The target is a secreted protein from Actinomycetes.

Target sequence: MSERTTLMCYNDNHGYGWRHVDLFVHDAEGRELNWVHWQAPADGPDVADEVTARVEPRLKRTSEWRHAVSAGGVDYWEADAAWEDE

Starting nanobody, numbered sequentially along the chain: QVKLEESGGGLVQAGRSLRLSCAASEHSFRIAAMGWFRQAPGKERESVAVIYLRSGSTSYADSVKGRFTISRDNAKKTLYLQMNSLKPEDTAVYYCAALYKPPDGKVSWGQGTQVTVSS

Folding the sequences together gives this model.
Amino acid sequence: MSERTTLMCYNDNHGYGWRHVDLFVHDAEGRELNWVHWQAPADGPDVADEVTARVEPRLKRTSEWRHAVSAGGVDYWEADAAWEDE
Amino acid sequence: QVKLEESGGGLVQAGRSLRLSCAASEHSFRIAAMGWFRQAPGKERESVAVIYLRSGSTSYADSVKGRFTISRDNAKKTLYLQMNSLKPEDTAVYYCAALYKPPDGKVSWGQGTQVTVSS
């Protein structure tokens, strides 16, 4: 159980119209094992939760959103996630 | 950063078509999206079309929806913009752009290619 699943979402600080939610899977060494994404209709973590619940209803966010600013000046948030157990 | 080189611009009559190409210097797994932007004289640069590289999803400005199509040839590392039913208001310098995922979050820009649509 060394894989880590995370969600990432963004503000469109520069007005480019680029809005999406990323799902990453990394191994214990931090190597990227998988990366998928889907479009979001607006900025920020609340919308990211809404769209994620619609697109991937079995995926649960398991941590608070952690805010950062990219080198390119974009506000983004990262959170842990896990697939809902059945 | 990836280097981007646009081509295919020129002078074209209204109602006609033009296809822009954007060659990428190398393949980068850190690029989340690629897009086309345009800037007319005296106006701010605006988004025209975007393609998200992991899903293939696309989005367009309302002014070009139904007329322009963005696509990518992954093998050739080339981004395209097919521009049909061109109008004089489409006249602008067209730029190819690539958005890097965090922590980079930066945008690489091409040098631009001029498109002029005459009546």

All structures and outcomes here are predictions from a structural model, plausible but not checked by experiment.

## Design 1: position 55

The first mutation is serine 55 to glycine in the binder's CDR2, where the backbone hydrogen-bonds to target His37. The design ranks worse, so the starting sequence remains the baseline. The model finds no reliable pose; glycine may loosen the loop.

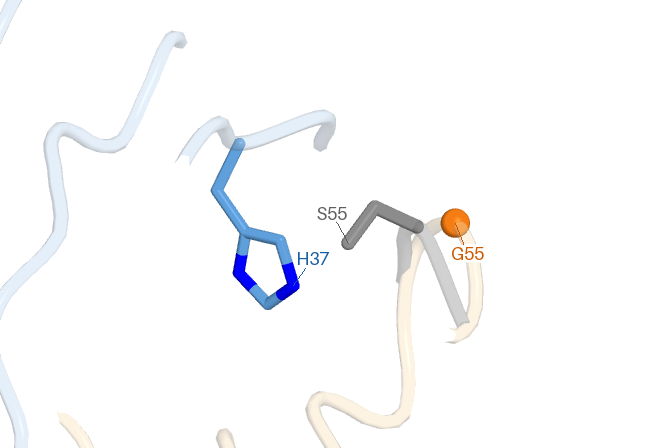
Serine 55 to glycine, overlaid on the earlier pose near His37, with the old side chain gray, the new orange and target residues blue. These views use one predicted model apiece and draw its polar contacts as dashes; the description keeps to bonds found in a majority of the models.

## Design 2: position 99

In CDR3, the mutation is leucine 99 to histidine. The leucine lies against target Trp18. By the model, this design is less likely to bind. Its placement is uncertain, but a polar ring probably suits the tryptophan less than a hydrocarbon does.

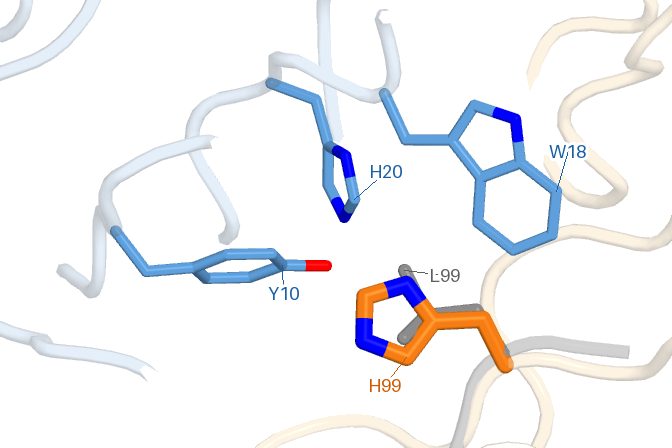
Leucine 99 to histidine, near target Tyr10, Trp18 and His20.

## Design 3: position 52

Next comes tyrosine 52 to histidine in CDR2. The tyrosine hydrogen-bonds to the backbone of target Arg19 and touches Arg19, His20, His37 and Gln39. The result is a poorer predicted binder, with no dependable pose. Histidine may be too short to span these partners.

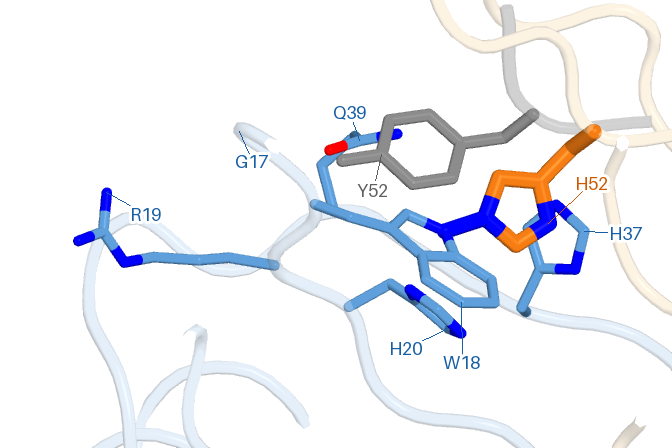
Tyrosine 52 to histidine, near target Arg19, His20, His37 and Gln39.

## Design 4: position 105

Here the mutation is glycine 105 to phenylalanine, at a CDR3 position that only grazes target Ser70, Gly72 and Val74. The modelled interface improves greatly, and this becomes the baseline.

The ring packs against target Tyr10, Val74 and Tyr76, probably covering an underused hydrophobic patch. Binder Pro102 trades Tyr10 and Tyr76 for His20 and Asp22, and binder Ser57 gains a hydrogen bond to Gln39, although Pro103 loses its backbone bond to target Ala71.

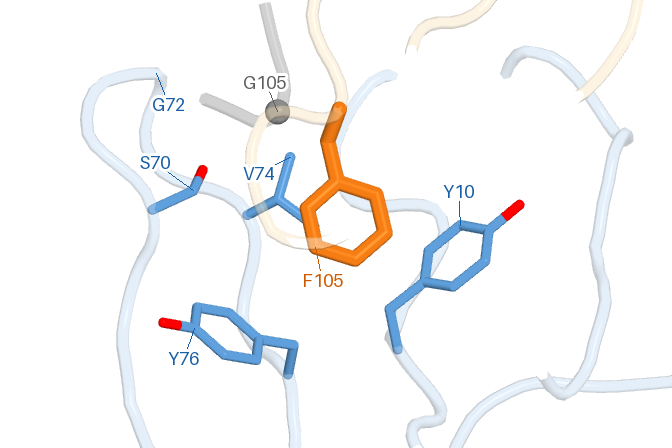
Glycine 105 to phenylalanine, near target Tyr10, Val74 and Tyr76.

## Design 5: positions 52 and 54

This design pairs tyrosine 52 to asparagine with arginine 54 to threonine. Besides its earlier partners, Tyr52 now touches target Trp18; Arg54 lies along target Trp35, Val36 and His37, hydrogen-bonding to the Trp35 backbone and to His37. The pair ranks far worse and yields no trustworthy pose. Shortening both side chains may strip CDR2 of its hold, though their effects cannot be separated.

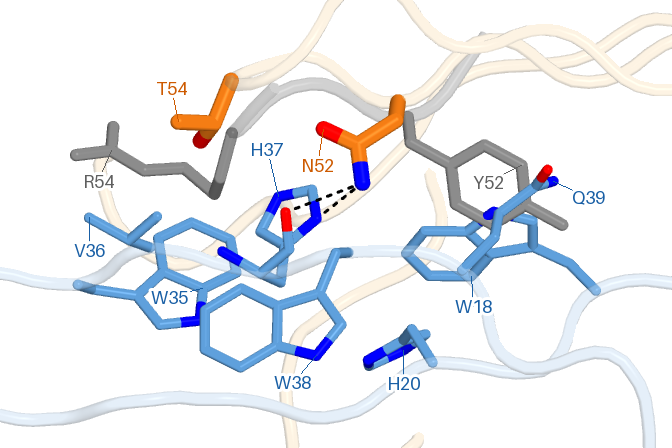
Tyrosine 52 to asparagine and arginine 54 to threonine, near target His20, Trp35 and His37.

## Design 6: positions 58 and 101

The mutations are threonine 58 to leucine and lysine 101 to alanine. In CDR2, the Thr58 backbone hydrogen-bonds to target Gln39; in CDR3, Lys101 touches target Phe24 and Trp35 and forms a salt bridge with Glu32. The ranking is essentially unchanged, and the baseline stays.

Leu58 keeps the backbone bond, while Ala101 retains only Trp35. Binder Arg30 takes up the Glu32 salt bridge and touches Trp35, which may compensate.

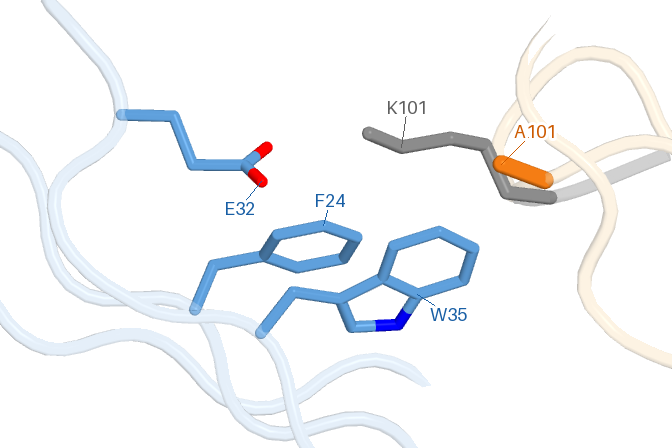
Lysine 101 to alanine, near target Phe24, Glu32 and Trp35.

## Design 7: position 35

In CDR1, the mutation is glycine 35 to phenylalanine. The glycine makes only glancing contact with target Trp18. A much weaker binder is expected, and the model cannot place it reliably. The ring may occupy space that Trp18 needs.

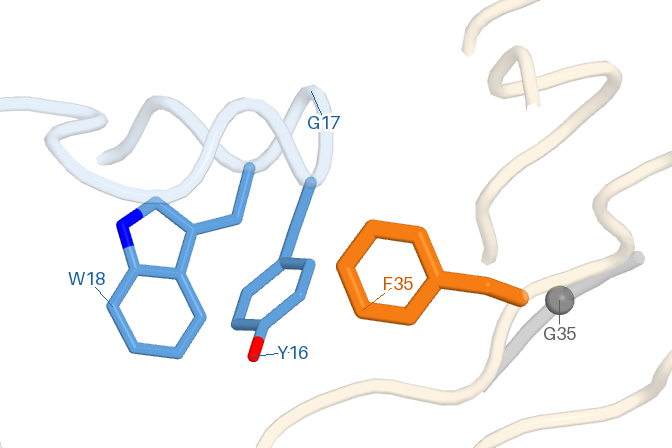
Glycine 35 to phenylalanine, near target Tyr16, Gly17 and Trp18.

## Design 8: positions 29 and 33

Two CDR1 mutations come together: phenylalanine 29 to tyrosine and alanine 33 to valine. Phe29 brushes target Trp35, and Ala33 rests on target Trp18. The design is a better predicted binder, and both mutations enter the baseline.

Each position keeps its partner. Valine may fit Trp18 more snugly, but this comparison cannot assign the credit.

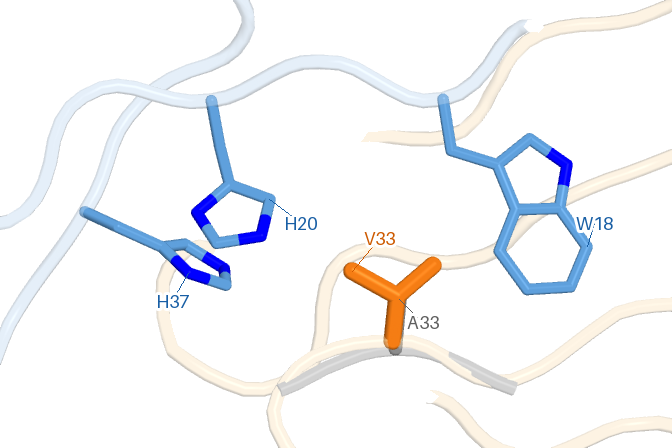
Alanine 33 to valine, near target Trp18, His20 and His37.

## Design 9: positions 55 and 105

This design combines serine 55 to aspartate with phenylalanine 105 to glycine. Ser55 touches target His37, and Phe105 covers target Tyr10, Val74 and Tyr76. Binding becomes far less likely, by the model, and no convincing pose emerges. Undoing the gain of design 4 could explain this, leaving aspartate's role unknown.

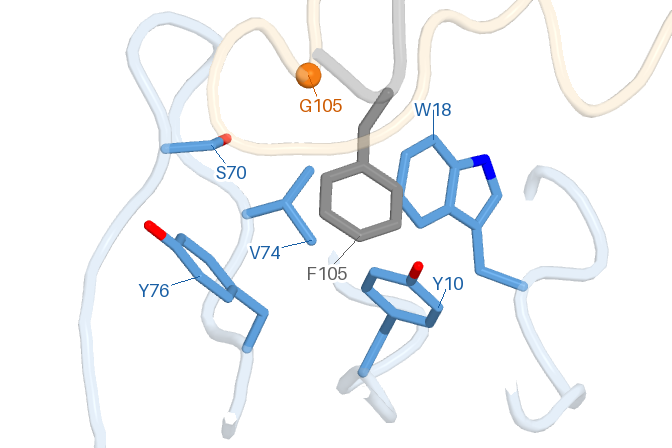
Phenylalanine 105 to glycine, near target Tyr10, Val74 and Tyr76.

## Design 10: position 33

With valine 33 to methionine, the binder changes a residue resting on target Trp18. The modelled interface deteriorates. Methionine keeps Trp18 and reaches target His20, but binder Ser55 loses its packing on His37. The longer chain may crowd the site.

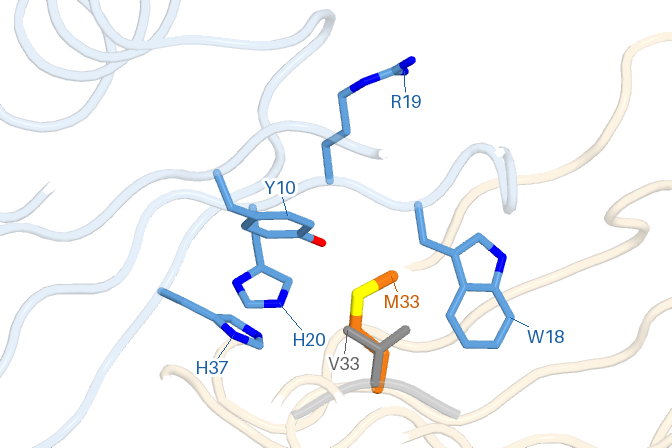
Valine 33 to methionine, near target Trp18, His20 and His37.

## Design 11: position 35

Glycine 35 to phenylalanine is now made on the current baseline, where the glycine still just skims target Trp18. It ranks worse. This time the ring is seen against target Tyr16 and Trp18, while binder Val33 and Phe37 lose Trp18. Despite new contacts from binder Ser47, the ring seems to displace better packing.

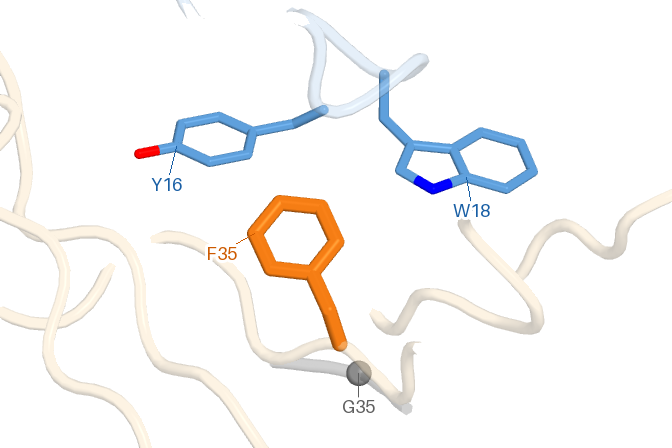
Glycine 35 to phenylalanine, near target Tyr16 and Trp18.

## Design 12: position 54

The mutation is arginine 54 to valine, at the residue lying along target Trp35, Val36 and His37. A weaker binder is predicted. Valine preserves this packing and the backbone bond to His37, but loses the hydrogen bond to the Trp35 backbone. That bond probably matters, and valine's side chain has no donor for it.

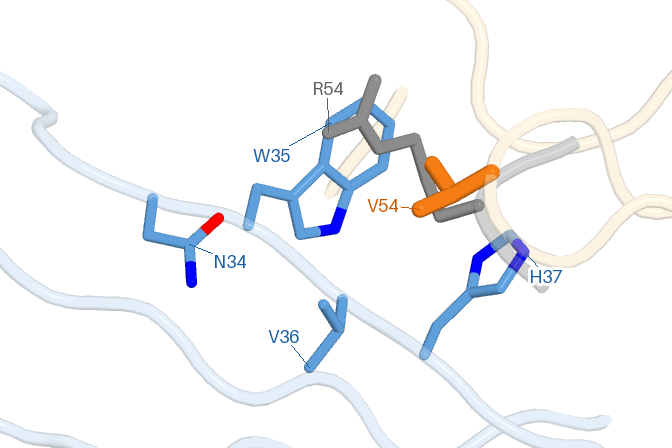
Arginine 54 to valine, near target Trp35, Val36 and His37.

## Design 13: positions 52 and 55

Here tyrosine 52 to phenylalanine accompanies serine 55 to threonine. Tyr52 bonds to the target's Arg19 backbone amid His20, His37 and Gln39, and Ser55 touches His37. The design is less likely to bind, by the model.

Both keep their packing, and Phe52 adds target Trp18, but the Arg19 bond disappears with the hydroxyl. That is a plausible cause, though threonine may contribute.

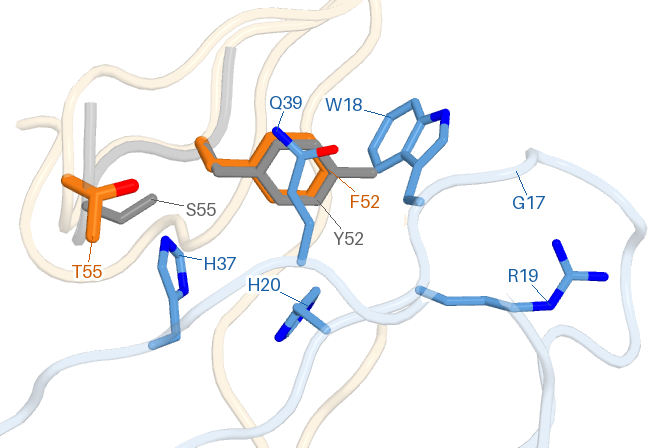
Tyrosine 52 to phenylalanine and serine 55 to threonine, near target Arg19, His20 and His37.

## Design 14: positions 52 and 104

The mutations are tyrosine 52 to arginine and aspartate 104 to alanine. Tyr52 holds the target's Arg19 backbone, while Asp104 in CDR3 scarcely reaches target Ser70. The modelled interface deteriorates sharply.

Arg52 keeps the packing partners but bonds to the target's Gly17 backbone instead. Ala104 has no lasting contact, and binder Pro102 loses His20. Flexible arginine may replace the ring poorly, although either mutation could be responsible.

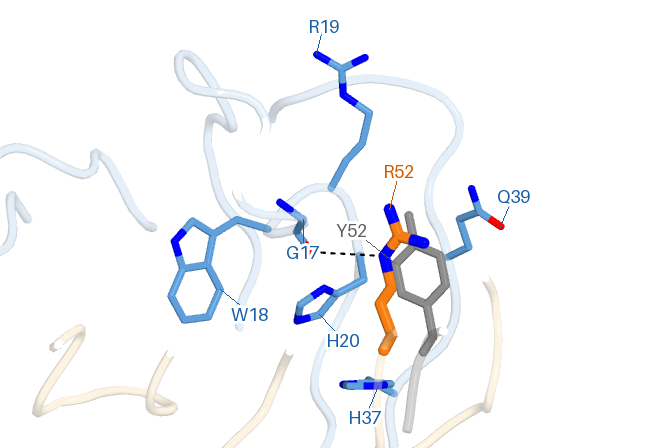
Tyrosine 52 to arginine, near target Gly17, Arg19 and His20.

## Design 15: position 33

Valine 33 to threonine alters the binder's contact with target Trp18. The design ranks about level with the baseline, which is kept. Threonine still touches Trp18, which gains binder Tyr52 and Ala97 as neighbors and loses Leu99. Since threonine resembles valine in outline, shape may matter more here than polarity.

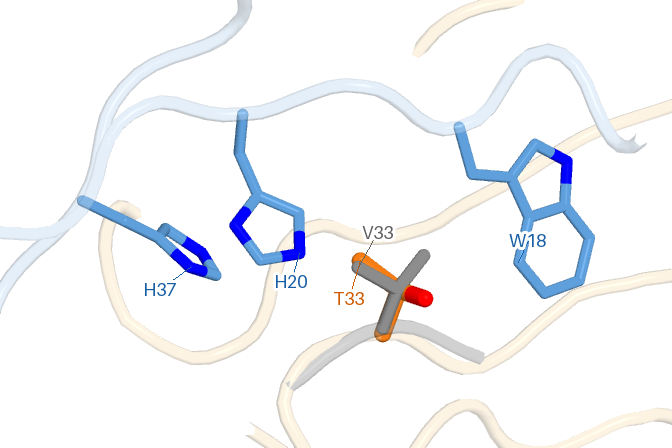
Valine 33 to threonine, near target Trp18, His20 and His37.

## Design 16: position 58

Next is threonine 58 to alanine, at a residue now only marginally touching target Gln39. Predicted binding hardly changes, and the baseline stands. Alanine makes no consistent target contact. Together with design 6, this suggests the side chain contributes little.

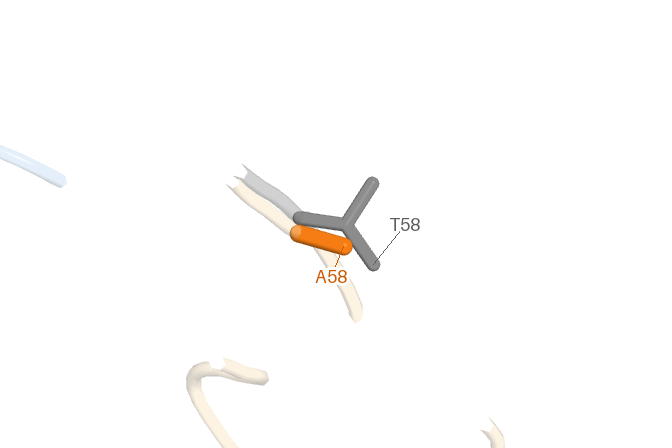
Threonine 58 to alanine, with no target residue close enough to draw.

## Design 17: position 107

In CDR3, the mutation is valine 107 to threonine. The valine sits against target Tyr16. This design is expected to be a stronger binder and becomes the baseline. Threonine keeps the packing and adds a hydrogen bond to Tyr16, probably because it supplies a hydroxyl without extra bulk.

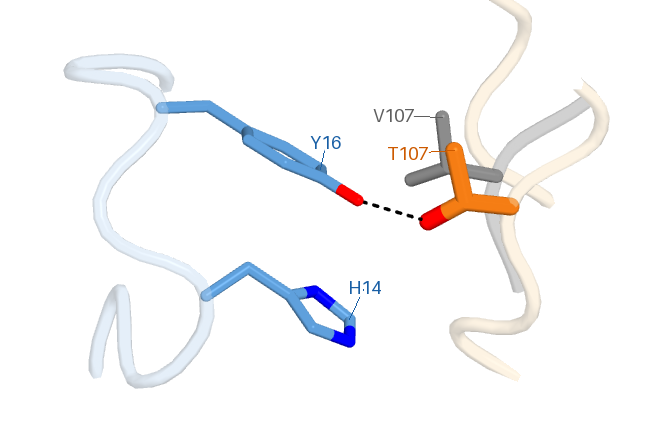
Valine 107 to threonine, near target His14 and Tyr16.

## Design 18: position 105

Phenylalanine 105 to tryptophan enlarges the binder's ring on target Tyr10, Val74 and Tyr76. The design ranks worse. Tryptophan touches the same residues, but binder Pro102 loses target His20, suggesting that the larger ring shifts the loop.

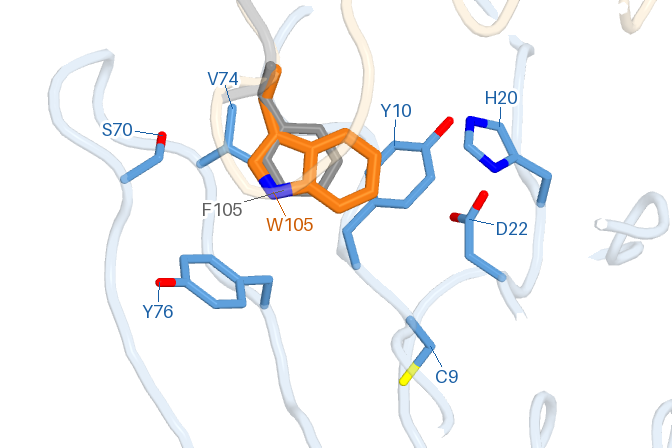
Phenylalanine 105 to tryptophan, near target Tyr10, Val74 and Tyr76.

## Design 19: position 33

Valine 33 to alanine shortens the binder's side chain on target Trp18. The result is a much poorer predicted binder. Alanine still touches Trp18, but binder Pro102 loses His20 and Thr107 loses its bond to Tyr16. Valine's bulk may steady the wider interface, which supports a role for it in design 8.

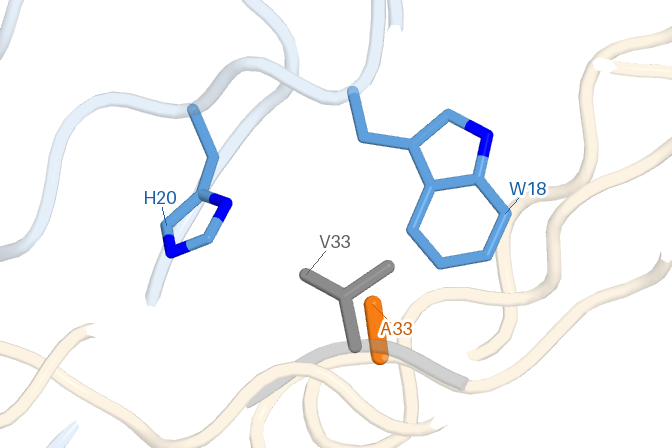
Valine 33 to alanine, near target Trp18 and His20.

## What the target wants

The best overall is design 17, which carries Tyr29, Val33, Phe105 and Thr107. It ranks far better than the start, with a confidently predicted interface.

Final sequence: QVKLEESGGGLVQAGRSLRLSCAASEHSYRIAVMGWFRQAPGKERESVAVIYLRSGSTSYADSVKGRFTISRDNAKKTLYLQMNSLKPEDTAVYYCAALYKPPDFKTSWGQGTQVTVSS

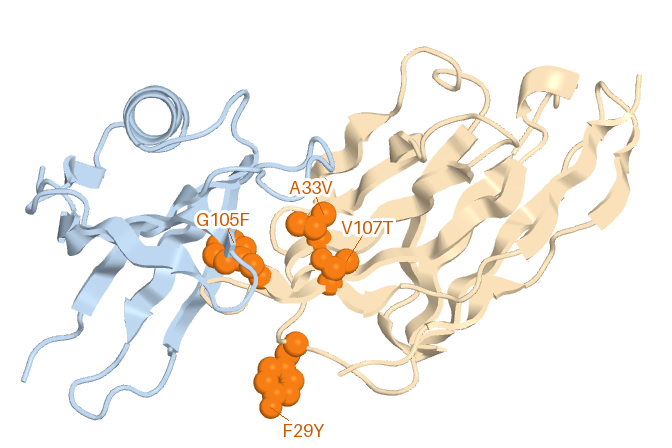
The final complex, with the target pale blue, the binder pale orange and the mutated side chains as orange spheres.

The predictions favor close-fitting cover for the target's aromatic residues. The Tyr10, Val74 and Tyr76 patch prefers phenylalanine at binder position 105 to glycine or tryptophan. Target Trp18 prefers a compact, branched residue at 33, leucine over histidine at 99, and the room left by Gly35. Binder Phe37, Val50 and Trp109 add packing on Tyr16 or Trp18, though they are not varied.

The model also favors well-placed hydrogen bonds: binder Thr107 to Tyr16, Tyr52 to the Arg19 backbone and Arg54 to the Trp35 backbone. Position 58 appears tolerant, and Lys101 may be dispensable when Arg30 can reach target Glu32. The predictions argue against replacing Tyr52 or Arg54, putting glycine at 55, shrinking 33 to alanine, or adding bulk around Trp18 with Met33 or Phe35.